# A nanobody against ThiamineS

The surface this nanobody covers on ThiamineS, a protein from Thermodesulfobacteriota, is made of strands and their neighboring loops, and it runs out toward a glycine-rich tail. Much of it is hydrophobic, with some basic side chains around the edge. Every structure and outcome here is a computer prediction, and none has been measured.

Target sequence: MMTITIKLFAQFRIDRFKEEQRSFSAPLTSRQLLGELGIAVEELGVLMINGRHGDVDTLLNDGDSVGIFPLVGGG

Starting nanobody: QVQLVESGGGLVQAGGSLRLSCAASGSISNMYFIGWYRQAPGKERELVAAIFIGLNLTYYADSVKGRFTISRDNAKNTVYLQMNSLKPEDTAVYYCAALLAATRRLYWGQGTQVTVSS

The predicted pose of the binder on its target:
């Protein structure tokens, strides 16, 4: 069991949430998390993992805080 | 190519304040974001504060919320980081960084040392 905190910004919050904890039975990458959220990698501007600039292919750990920022503003 | 020049670093006692400046050679309005990273010895660089220009939002790391304030002066193509209530754990080299919207390239300044003594 792995639990992460997901923080969404700008238009990624629309029809989703601002911040939410989610638990997973297996390890996953940020790329897989984006897929769960319905966010295309092409929409991603910056990914922050525990306050650090992250790569979408890095494996997430239990307790991680993931901030997801869109490449462009709503429009 | 973008050039970023930081200034304002130094030695300060815990509880003190410093203001960092980052002068950009190009227009800030062409950037996806501009802001500040920091790197303590033996640690990875972390994003401290940033202005996401196209998203119309400002970001702060949890460790600095309420103590640091980022601002900009578009006429001077300059971004500022006001650091208040400084703690020894804020000791790091602070880097100005900017990501251009058109190229998605990340540019870095040379860094300015901030040392907070107890």
């Amino acid at each position: 069991m792995m639990t992460i905190t997901i923080k969404l910004f700008a238009q990624f919050r629309i029809d989703r949430f601002k911040e939410e904890q989610r638990s997973f039975s297996a390890p996953l990458t940020s790329r897989q998390l984006l897929g769960e959220l319905g966010i295309a990698v092409e929409e991603l501007g910056v990914l922050m993992i525990n306050g650090r600039h992250g790569d979408v292919d890095t494996l997430l750990n239990d307790g991680d805080s993931v901030g997801i920022f869109p490449l462009v503003g709503g429009g | 190519q973008v050039q970023l020049v930081e200034s304002g670093g130094g030695l300060v006692q815990a509880g003190g304040s410093l203001r960092l400046s980052c002068a950009a050679s190009g227009s800030i309005s062409n950037m996806y974001f501009i802001g500040w990273y920091r790197q303590a010895p033996g640690k990875e660089r972390e994003l401290v504060a940033a202005i996401f220009i196209g998203l119309n939002l400002t970001y702060y790391a949890d460790s600095v919320k309420g103590r640091f304030t980022i601002s900009r002066d578009n006429a001077k193509n300059t971004v500022y980081l006001q650091m208040n209530s400084l703690k020894p754990e804020d000791t790091a080299v602070y880097y100005c960084a900017a990501l251009l919207a058109a190229t998605r390239r990340l540019y870095w300044g040379q860094g300015t040392q901030v040392t907070v003594s107890s």

Numbering runs sequentially along each chain and follows no antibody scheme. At the start, the binder's Tyr32 and Phe33 in CDR1 meet the target's Val46, while Phe52, Leu55, Leu57 and Tyr59 in CDR2 gather around the target's Phe69. From the framework, the binder's Leu47 packs against the target's Met48 and shares a backbone hydrogen bond with its Gly51, and the binder's Asp62 pairs with the target's Lys7.

All substitutions are in the binder. Each variant is built on and compared with the parent, meaning the best design up to that point. Substitutions come in pairs, so no single result can be assigned to one of them.

## CDR3 beside the target's Val46 and Leu71

Leu99Met and Ala101Arg change two CDR3 residues that have no steady contact with the target. The prediction places this variant above the starting design. Met99 now packs against the target's Val46, Arg101 hydrogen-bonds to the backbone of the target's Leu71, and the binder's framework Tyr37 gains contact with the target's His53. The longer side chains plausibly reach surface that the shorter ones miss. Both substitutions are carried forward in the new parent.

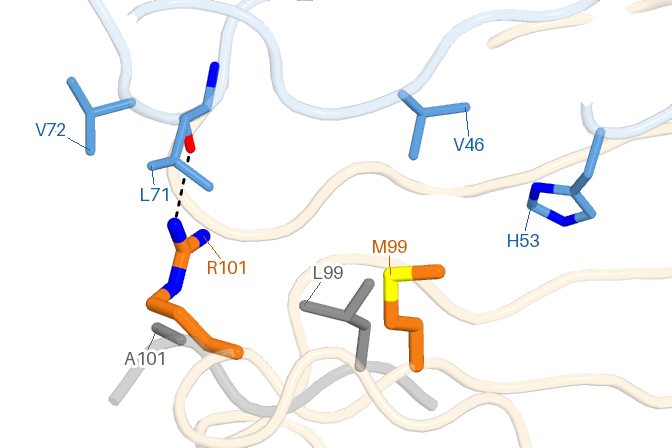
Leu99Met and Ala101Arg near the target's Val46, His53, Leu71 and Val72, with old side chains in gray, new ones in orange and target residues in blue. Here and below, any dashes link polar atoms that lie close in one sampled model; the text goes by what most predictions agree on, which may be fewer bonds.

## CDR1 and CDR2 over the target's Phe69 to Val72

Phe52Met replaces a CDR2 ring that rests on the target's Phe69, and Leu106Thr shortens a CDR3 side chain lying against the target's His53. The predicted effect on binding is strongly detrimental. The variant has no reliable docked position, so its contacts cannot be read. Losing a ring-to-ring contact and some hydrophobic bulk could each contribute.

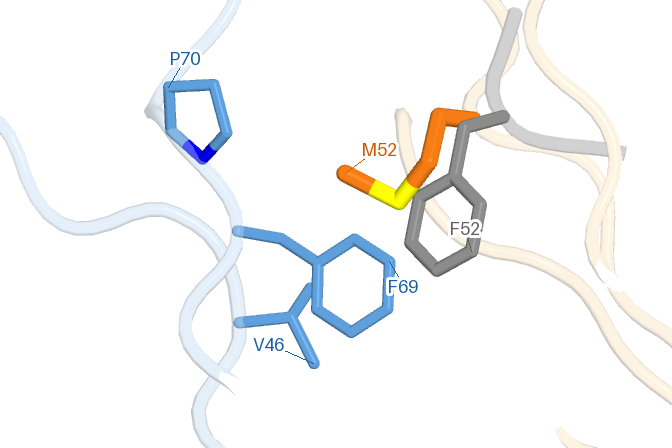
Phe52Met beside the target's Val46, Phe69 and Pro70.

Phe52Tyr adds a hydroxyl to the same ring, while Tyr59Glu puts an acid in place of a CDR2 ring touching the target's Phe9 and Phe69. Predicted affinity falls far below the parent's, and the model cannot settle on a complex. Both substitutions bring polar atoms to an aromatic patch, where they may lose water without finding a partner.

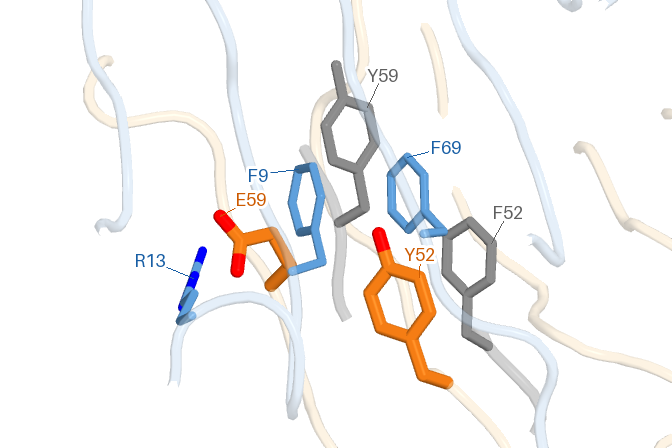
Tyr59Glu and Phe52Tyr with the target's Phe9, Arg13 and Phe69.

Tyr32Trp and Leu57Tyr enlarge two contact residues. The binder's Tyr32 lies against the target's Gly45, Val46 and Leu71 and hydrogen-bonds to the backbone of its Pro70, while the binder's Leu57 touches the target's Phe9 and Phe69. With this pair, the binder is predicted to hold the target much less tightly, and its placement is uncertain. Tryptophan lacks the tyrosine hydroxyl, and either larger ring may crowd its site.

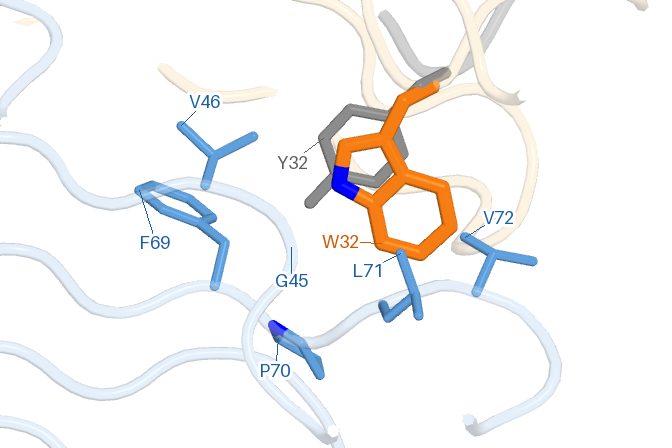
Tyr32Trp among the target's Gly45, Val46, Pro70 and Leu71.

Phe33Trp enlarges the CDR1 ring that touches the target's Val46 and His53, and Leu55Arg puts a charge where CDR2 meets the target's Pro70 and Val72. According to the prediction, this variant binds far worse than the parent, with no dependable binding mode. Arginine seems a poor match for two nonpolar neighbors, and the indole may need more room than it has.

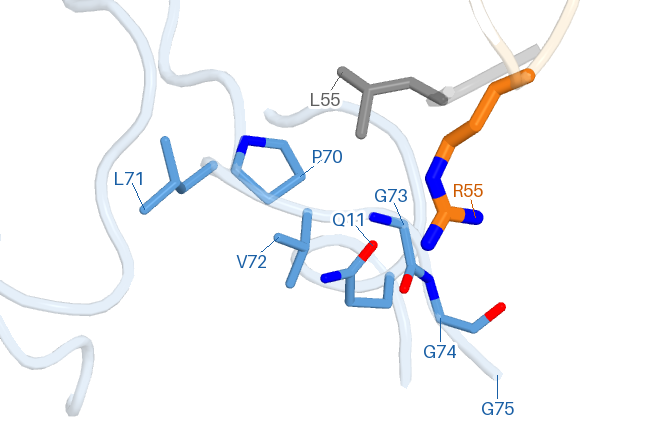
Leu55Arg near the target's Pro70, Val72 and Gly73, with the variant laid onto the parent's pose.

Phe52Tyr returns at the contact with the target's Phe69, now with Gly54Ser at a CDR2 position that only grazes the target's Gly73. Modelling puts the variant far below the parent and yields no trustworthy complex. The added hydroxyl is again a suspect, although glycine may also allow a loop shape that serine disfavors.

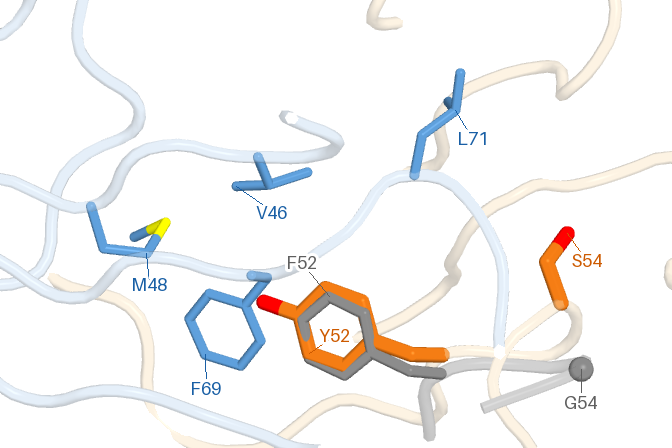
Phe52Tyr and Gly54Ser, shown with the target's Val46, Met48, Phe69 and Leu71.

Phe52Met with Leu57Phe removes one CDR2 ring and adds another. Both original residues touch the target's Phe69, and the binder's Leu57 also reaches the target's Phe9. The computed effect is strongly unfavorable, and the docking is unresolved. Both positions stay hydrophobic, which suggests that shape matters here as well as nonpolar character.

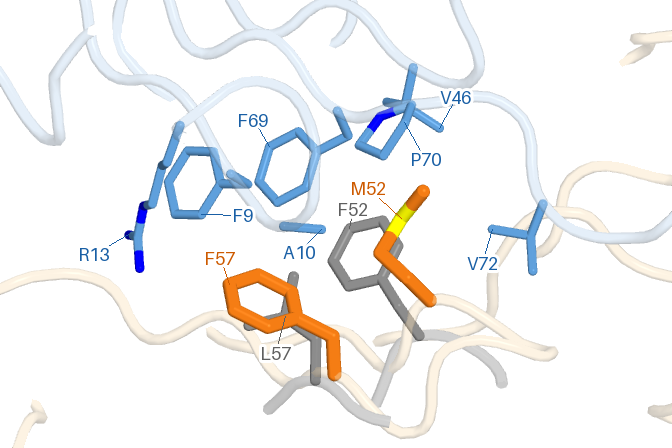
Leu57Phe and Phe52Met around the target's Phe9, Val46 and Phe69.

Tyr32Leu removes the ring that spans the target's Gly45, Val46 and Leu71 and bonds to its Pro70 backbone. Gly54Leu adds bulk at the faint contact with the target's Gly73. Expected affinity drops sharply, and no credible arrangement emerges. Leucine cannot make the tyrosine's hydrogen bond, and at position 54 it may strain the loop.

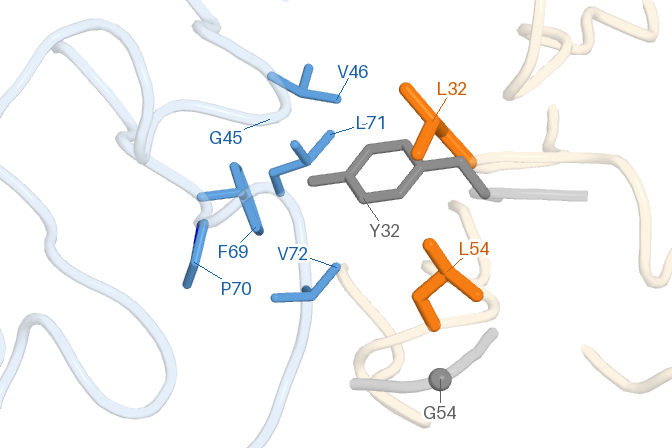
Tyr32Leu and Gly54Leu with the target's Gly45, Val46, Pro70 and Leu71.

## The groove along the target's Gly45, Val46 and Leu71

Phe33Trp, at the contact with the target's Val46 and His53, is next paired with Arg104Gln. The binder's Arg104, in CDR3, lies against the target's Gly45 and Leu71 and hydrogen-bonds to the Gly45 backbone. With these substitutions the modelled binder holds far less tightly and cannot be placed with confidence. Glutamine may be too short to reach that backbone, and tryptophan may again be too large.

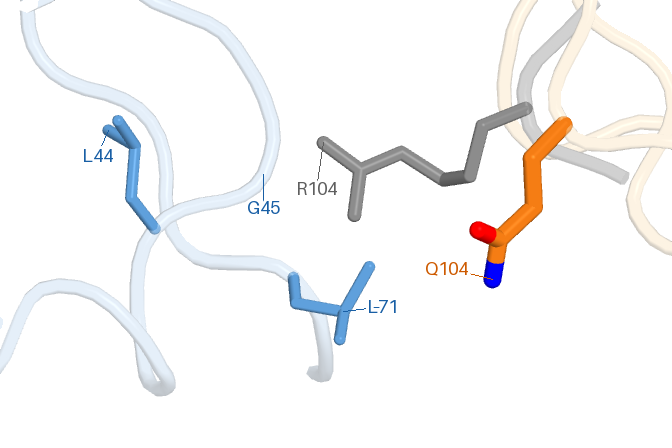
Arg104Gln beside the target's Leu44, Gly45 and Leu71, with the variant laid onto the parent's pose.

Tyr32Trp alters the ring bonded to the target's Pro70 backbone, while Leu55Ile moves the branch point of a side chain touching the target's Pro70 and Val72. The prediction has this variant binding much worse than the parent, in no well-defined orientation. Isoleucine is the milder chemical change, so suspicion leans toward the loss of tyrosine, though branching near the backbone can also disturb a loop.

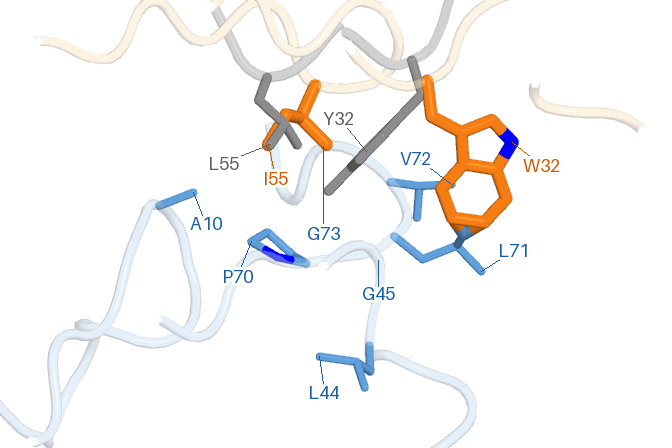
Tyr32Trp and Leu55Ile near the target's Gly45, Pro70, Leu71 and Val72.

Tyr32Leu and Phe52Met together remove the rings that meet the target's Val46 and Leu71 on one side and its Phe69 on the other. The variant ranks far beneath the parent in predicted binding, and the complex remains uncertain. Aliphatic side chains probably cannot reproduce the broad, flat contacts of those rings.

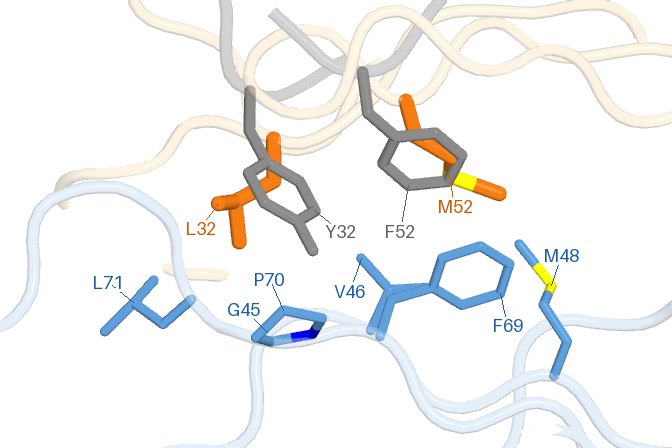
Tyr32Leu and Phe52Met with the target's Val46, Phe69, Pro70 and Leu71.

Tyr32Trp, again at the contact with the target's Gly45, Val46, Pro70 and Leu71, comes with Leu57Ile, a small change against the target's Phe9 and Phe69. The modelled effect is severely detrimental, leaving no reliable structure to inspect. Tryptophan at position 32 has now fared badly with three different partners, which suggests that being aromatic is not enough there.

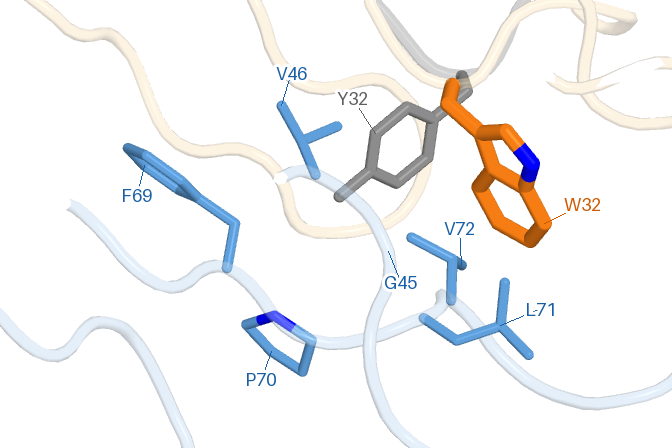
Tyr32Trp with the target's Gly45, Val46, Phe69, Pro70 and Leu71.

Tyr32Asn and Arg104Leu replace two residues that both touch the target's Gly45 and Leu71 and hydrogen-bond to its backbone, at Pro70 and Gly45 respectively. Computed affinity is greatly reduced, and the model finds no convincing fit. Asparagine is polar but short, and leucine has no side-chain donor, so both backbone bonds are probably out of reach.

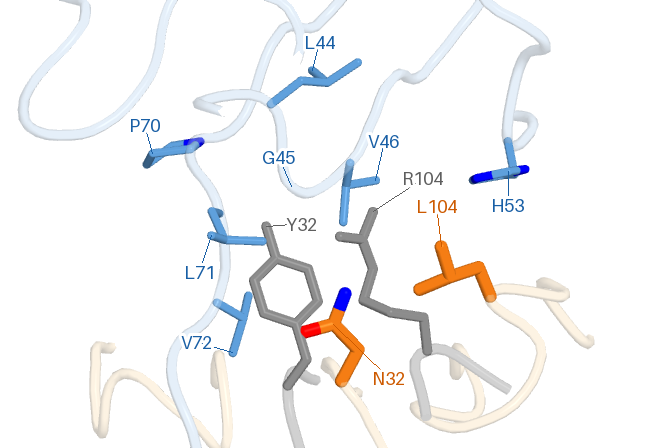
Tyr32Asn and Arg104Leu near the target's Leu44, Gly45, Pro70 and Leu71.

## CDR2 from the target's Phe9 to its Val72

Met31Ile changes a CDR1 residue with no steady target contact, and Leu57Glu places an acid where leucine touches the target's Phe9 and Phe69. With this pair, the binder is predicted to bind more tightly than the parent. Glu57 gives up the target's Phe69 but keeps its Phe9, packs against Ala10, hydrogen-bonds to the Ala10 backbone and forms a salt bridge with the helical Arg13. Position 57 thus appears to sit at the rim of the hydrophobic patch, within reach of polar partners that leucine, isoleucine and phenylalanine cannot pair with. Ile31 still makes no steady contact, though an indirect contribution is possible.

Elsewhere, the binder's Phe52 gains the target's Val46, and the binder's Leu55 gains the target's Phe69. The binder's Tyr59 and Leu106 lose the target's Phe9 and His53 respectively, and the binder's Lys65 comes close to a like charge, the target's Lys7. Both substitutions pass into the new parent.

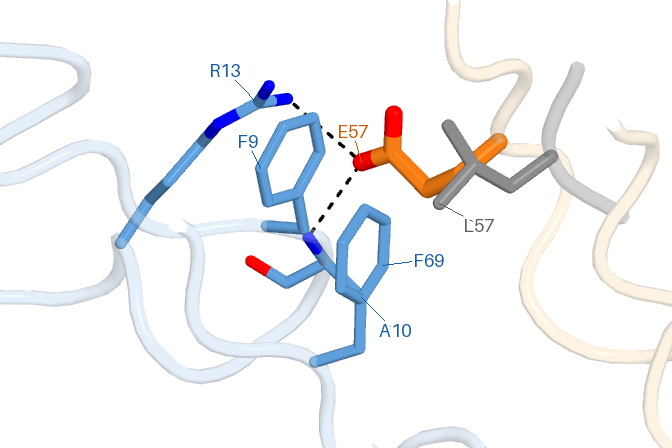
Leu57Glu with the target's Phe9, Ala10, Arg13 and Phe69.

Phe52Tyr is now combined with Tyr59Asn. Both original rings touch the target's Phe69, and the binder's Phe52 also reaches the target's Val46. According to the prediction, the variant binds far worse than the parent. Both new residues still meet the target's Phe69, but Tyr52 loses the target's Val46. The hydroxyl may shift the ring out of its seat, and asparagine offers much less surface than tyrosine.

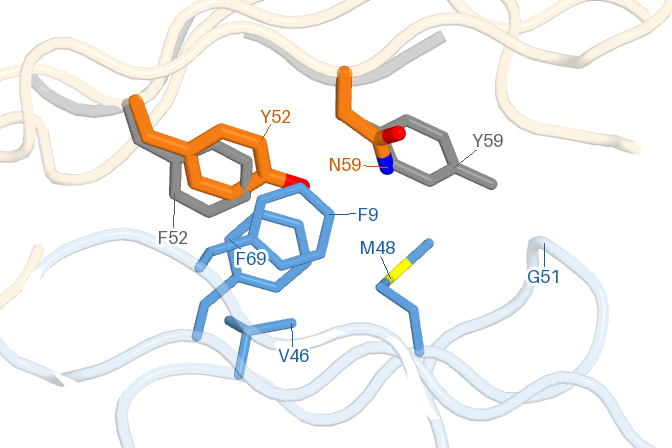
Phe52Tyr and Tyr59Asn with the target's Phe9, Val46, Met48 and Phe69.

Leu55Val shortens the side chain covering the target's Phe69, Pro70 and Val72, and Thr58Tyr enlarges a CDR2 residue that only brushes the target's Phe9. The calculation places the variant well below the parent, a large loss with no secure docking. Valine may be unable to span all three partners, while the new tyrosine could disturb its neighbors in CDR2.

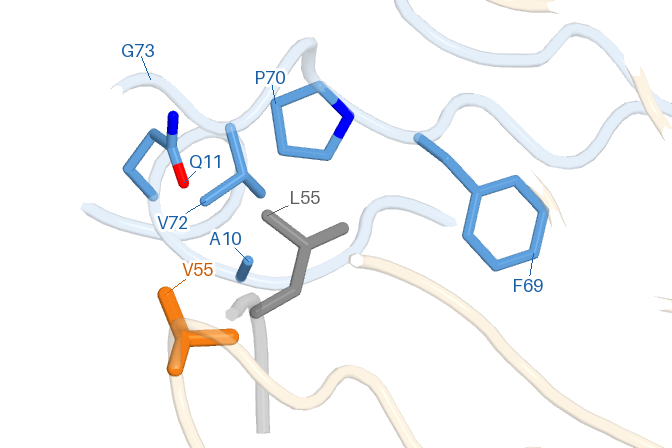
Leu55Val near the target's Ala10, Phe69, Pro70 and Val72.

## CDR1 at the target's Val46 and His53, with CDR2 alongside

Phe33His makes the ring against the target's Val46 and His53 smaller and more polar. Leu55Met unbranches the side chain on the target's Phe69, Pro70 and Val72. The predicted effect on binding is detrimental. His33 keeps only a light touch on its two partners, and Met55 holds the target's Pro70 but trades Phe69 and Val72 for Ala10 and Gly73. Those small residues offer less hydrophobic surface, which may account for part of the loss.

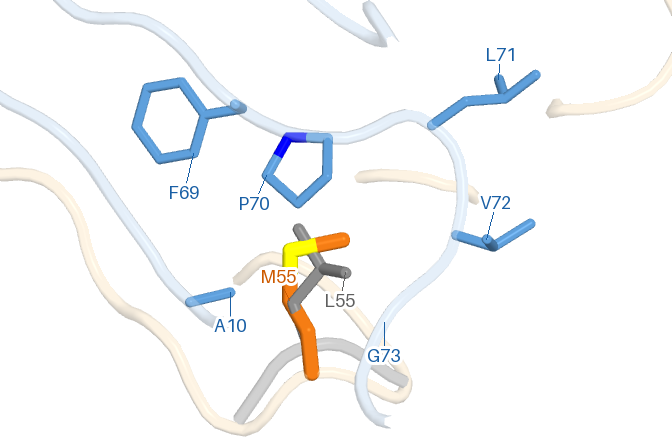
Leu55Met with the target's Ala10, Phe69, Pro70, Val72 and Gly73.

Phe33Leu makes the contact with the target's Val46 and His53 aliphatic, and Ile53Pro changes a CDR2 residue with no steady target contact. Predicted affinity increases relative to the parent. Leu33 only grazes the target's His53 and Pro53 makes no steady contact, so their own contacts do not explain the gain. The binder's Tyr59 and Leu106 do recover the target's Phe9 and His53. Proline may stiffen CDR2, or the smaller leucine may let the surfaces settle together. Since the binder's His33 also loosens this contact, that loosening alone is unlikely to explain either outcome. This variant becomes the parent.

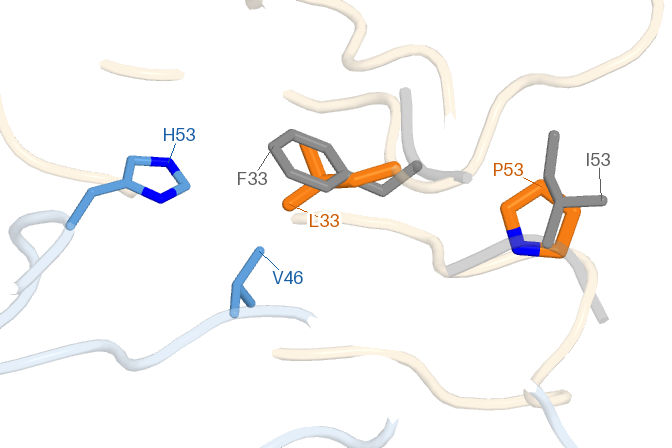
Phe33Leu and Ile53Pro with the target's Val46 and His53.

Phe52Tyr, at the contact with the target's Val46 and Phe69, is paired with Arg101Tyr. In this parent the binder's Arg101 makes only glancing contact with the target's Leu71 and Val72. With these substitutions, the binder is expected to bind much less tightly. Tyr101 packs against the target's Leu71, while Tyr52 keeps the target's Phe69 and again loses its Val46. That repeated loss points toward the hydroxyl at position 52, although it is never tested alone.

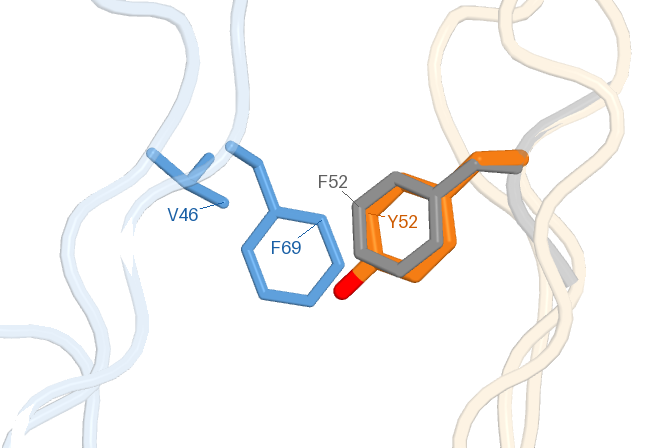
Phe52Tyr beside the target's Val46 and Phe69.

## The whole interface

The best design carries Met31Ile, Phe33Leu, Ile53Pro, Leu57Glu, Leu99Met and Ala101Arg. It is predicted to bind far better than the starting nanobody, and its interface is modelled with confidence.

Final nanobody: QVQLVESGGGLVQAGGSLRLSCAASGSISNIYLIGWYRQAPGKERELVAAIFPGLNETYYADSVKGRFTISRDNAKNTVYLQMNSLKPEDTAVYYCAAMLRATRRLYWGQGTQVTVSS

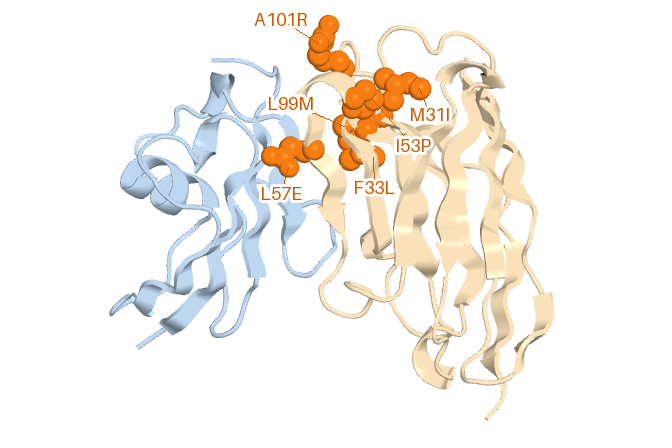
The whole final complex, with the target in pale blue, the binder in pale orange and the side chains that differ from the start as orange spheres.

The predictions favor a closely fitted hydrophobic center over the target's Val46 and Phe69 to Val72. In the binder, that means tyrosine at 32 for packing and backbone hydrogen bonds, phenylalanine at 52 bridging the target's Val46 and Phe69, leucine at 55 across its Phe69, Pro70 and Val72, and tyrosine at 59 on its Phe9 and Phe69. Methionine at 99 adds cover on the target's Val46.

At the rim, they favor polar side chains with definite partners. The binder's Glu57 reaches the target's Arg13 and Ala10 backbone, and the binder's Arg104 bonds to the backbone of the target's Leu44 and Gly45. The framework takes part too, with the binder's Tyr37 on the target's His53, Glu44 on the target's Arg52, Leu47 on the target's Met48 and Gly51, and Asp62 on the target's Lys7.

Every variant that replaces the binder's Tyr32, Phe52, Leu55, Tyr59 or Arg104 is predicted to bind worse, with the evidence most repeated at 32 and 52 and always drawn from paired substitutions. The predictions also argue against tryptophan at 33, replacing Gly54, and bringing charge or an extra hydroxyl into the center. They favor keeping that center intact and seeking gains at its edges, with side chains long enough to reach the target's exposed backbone and basic residues.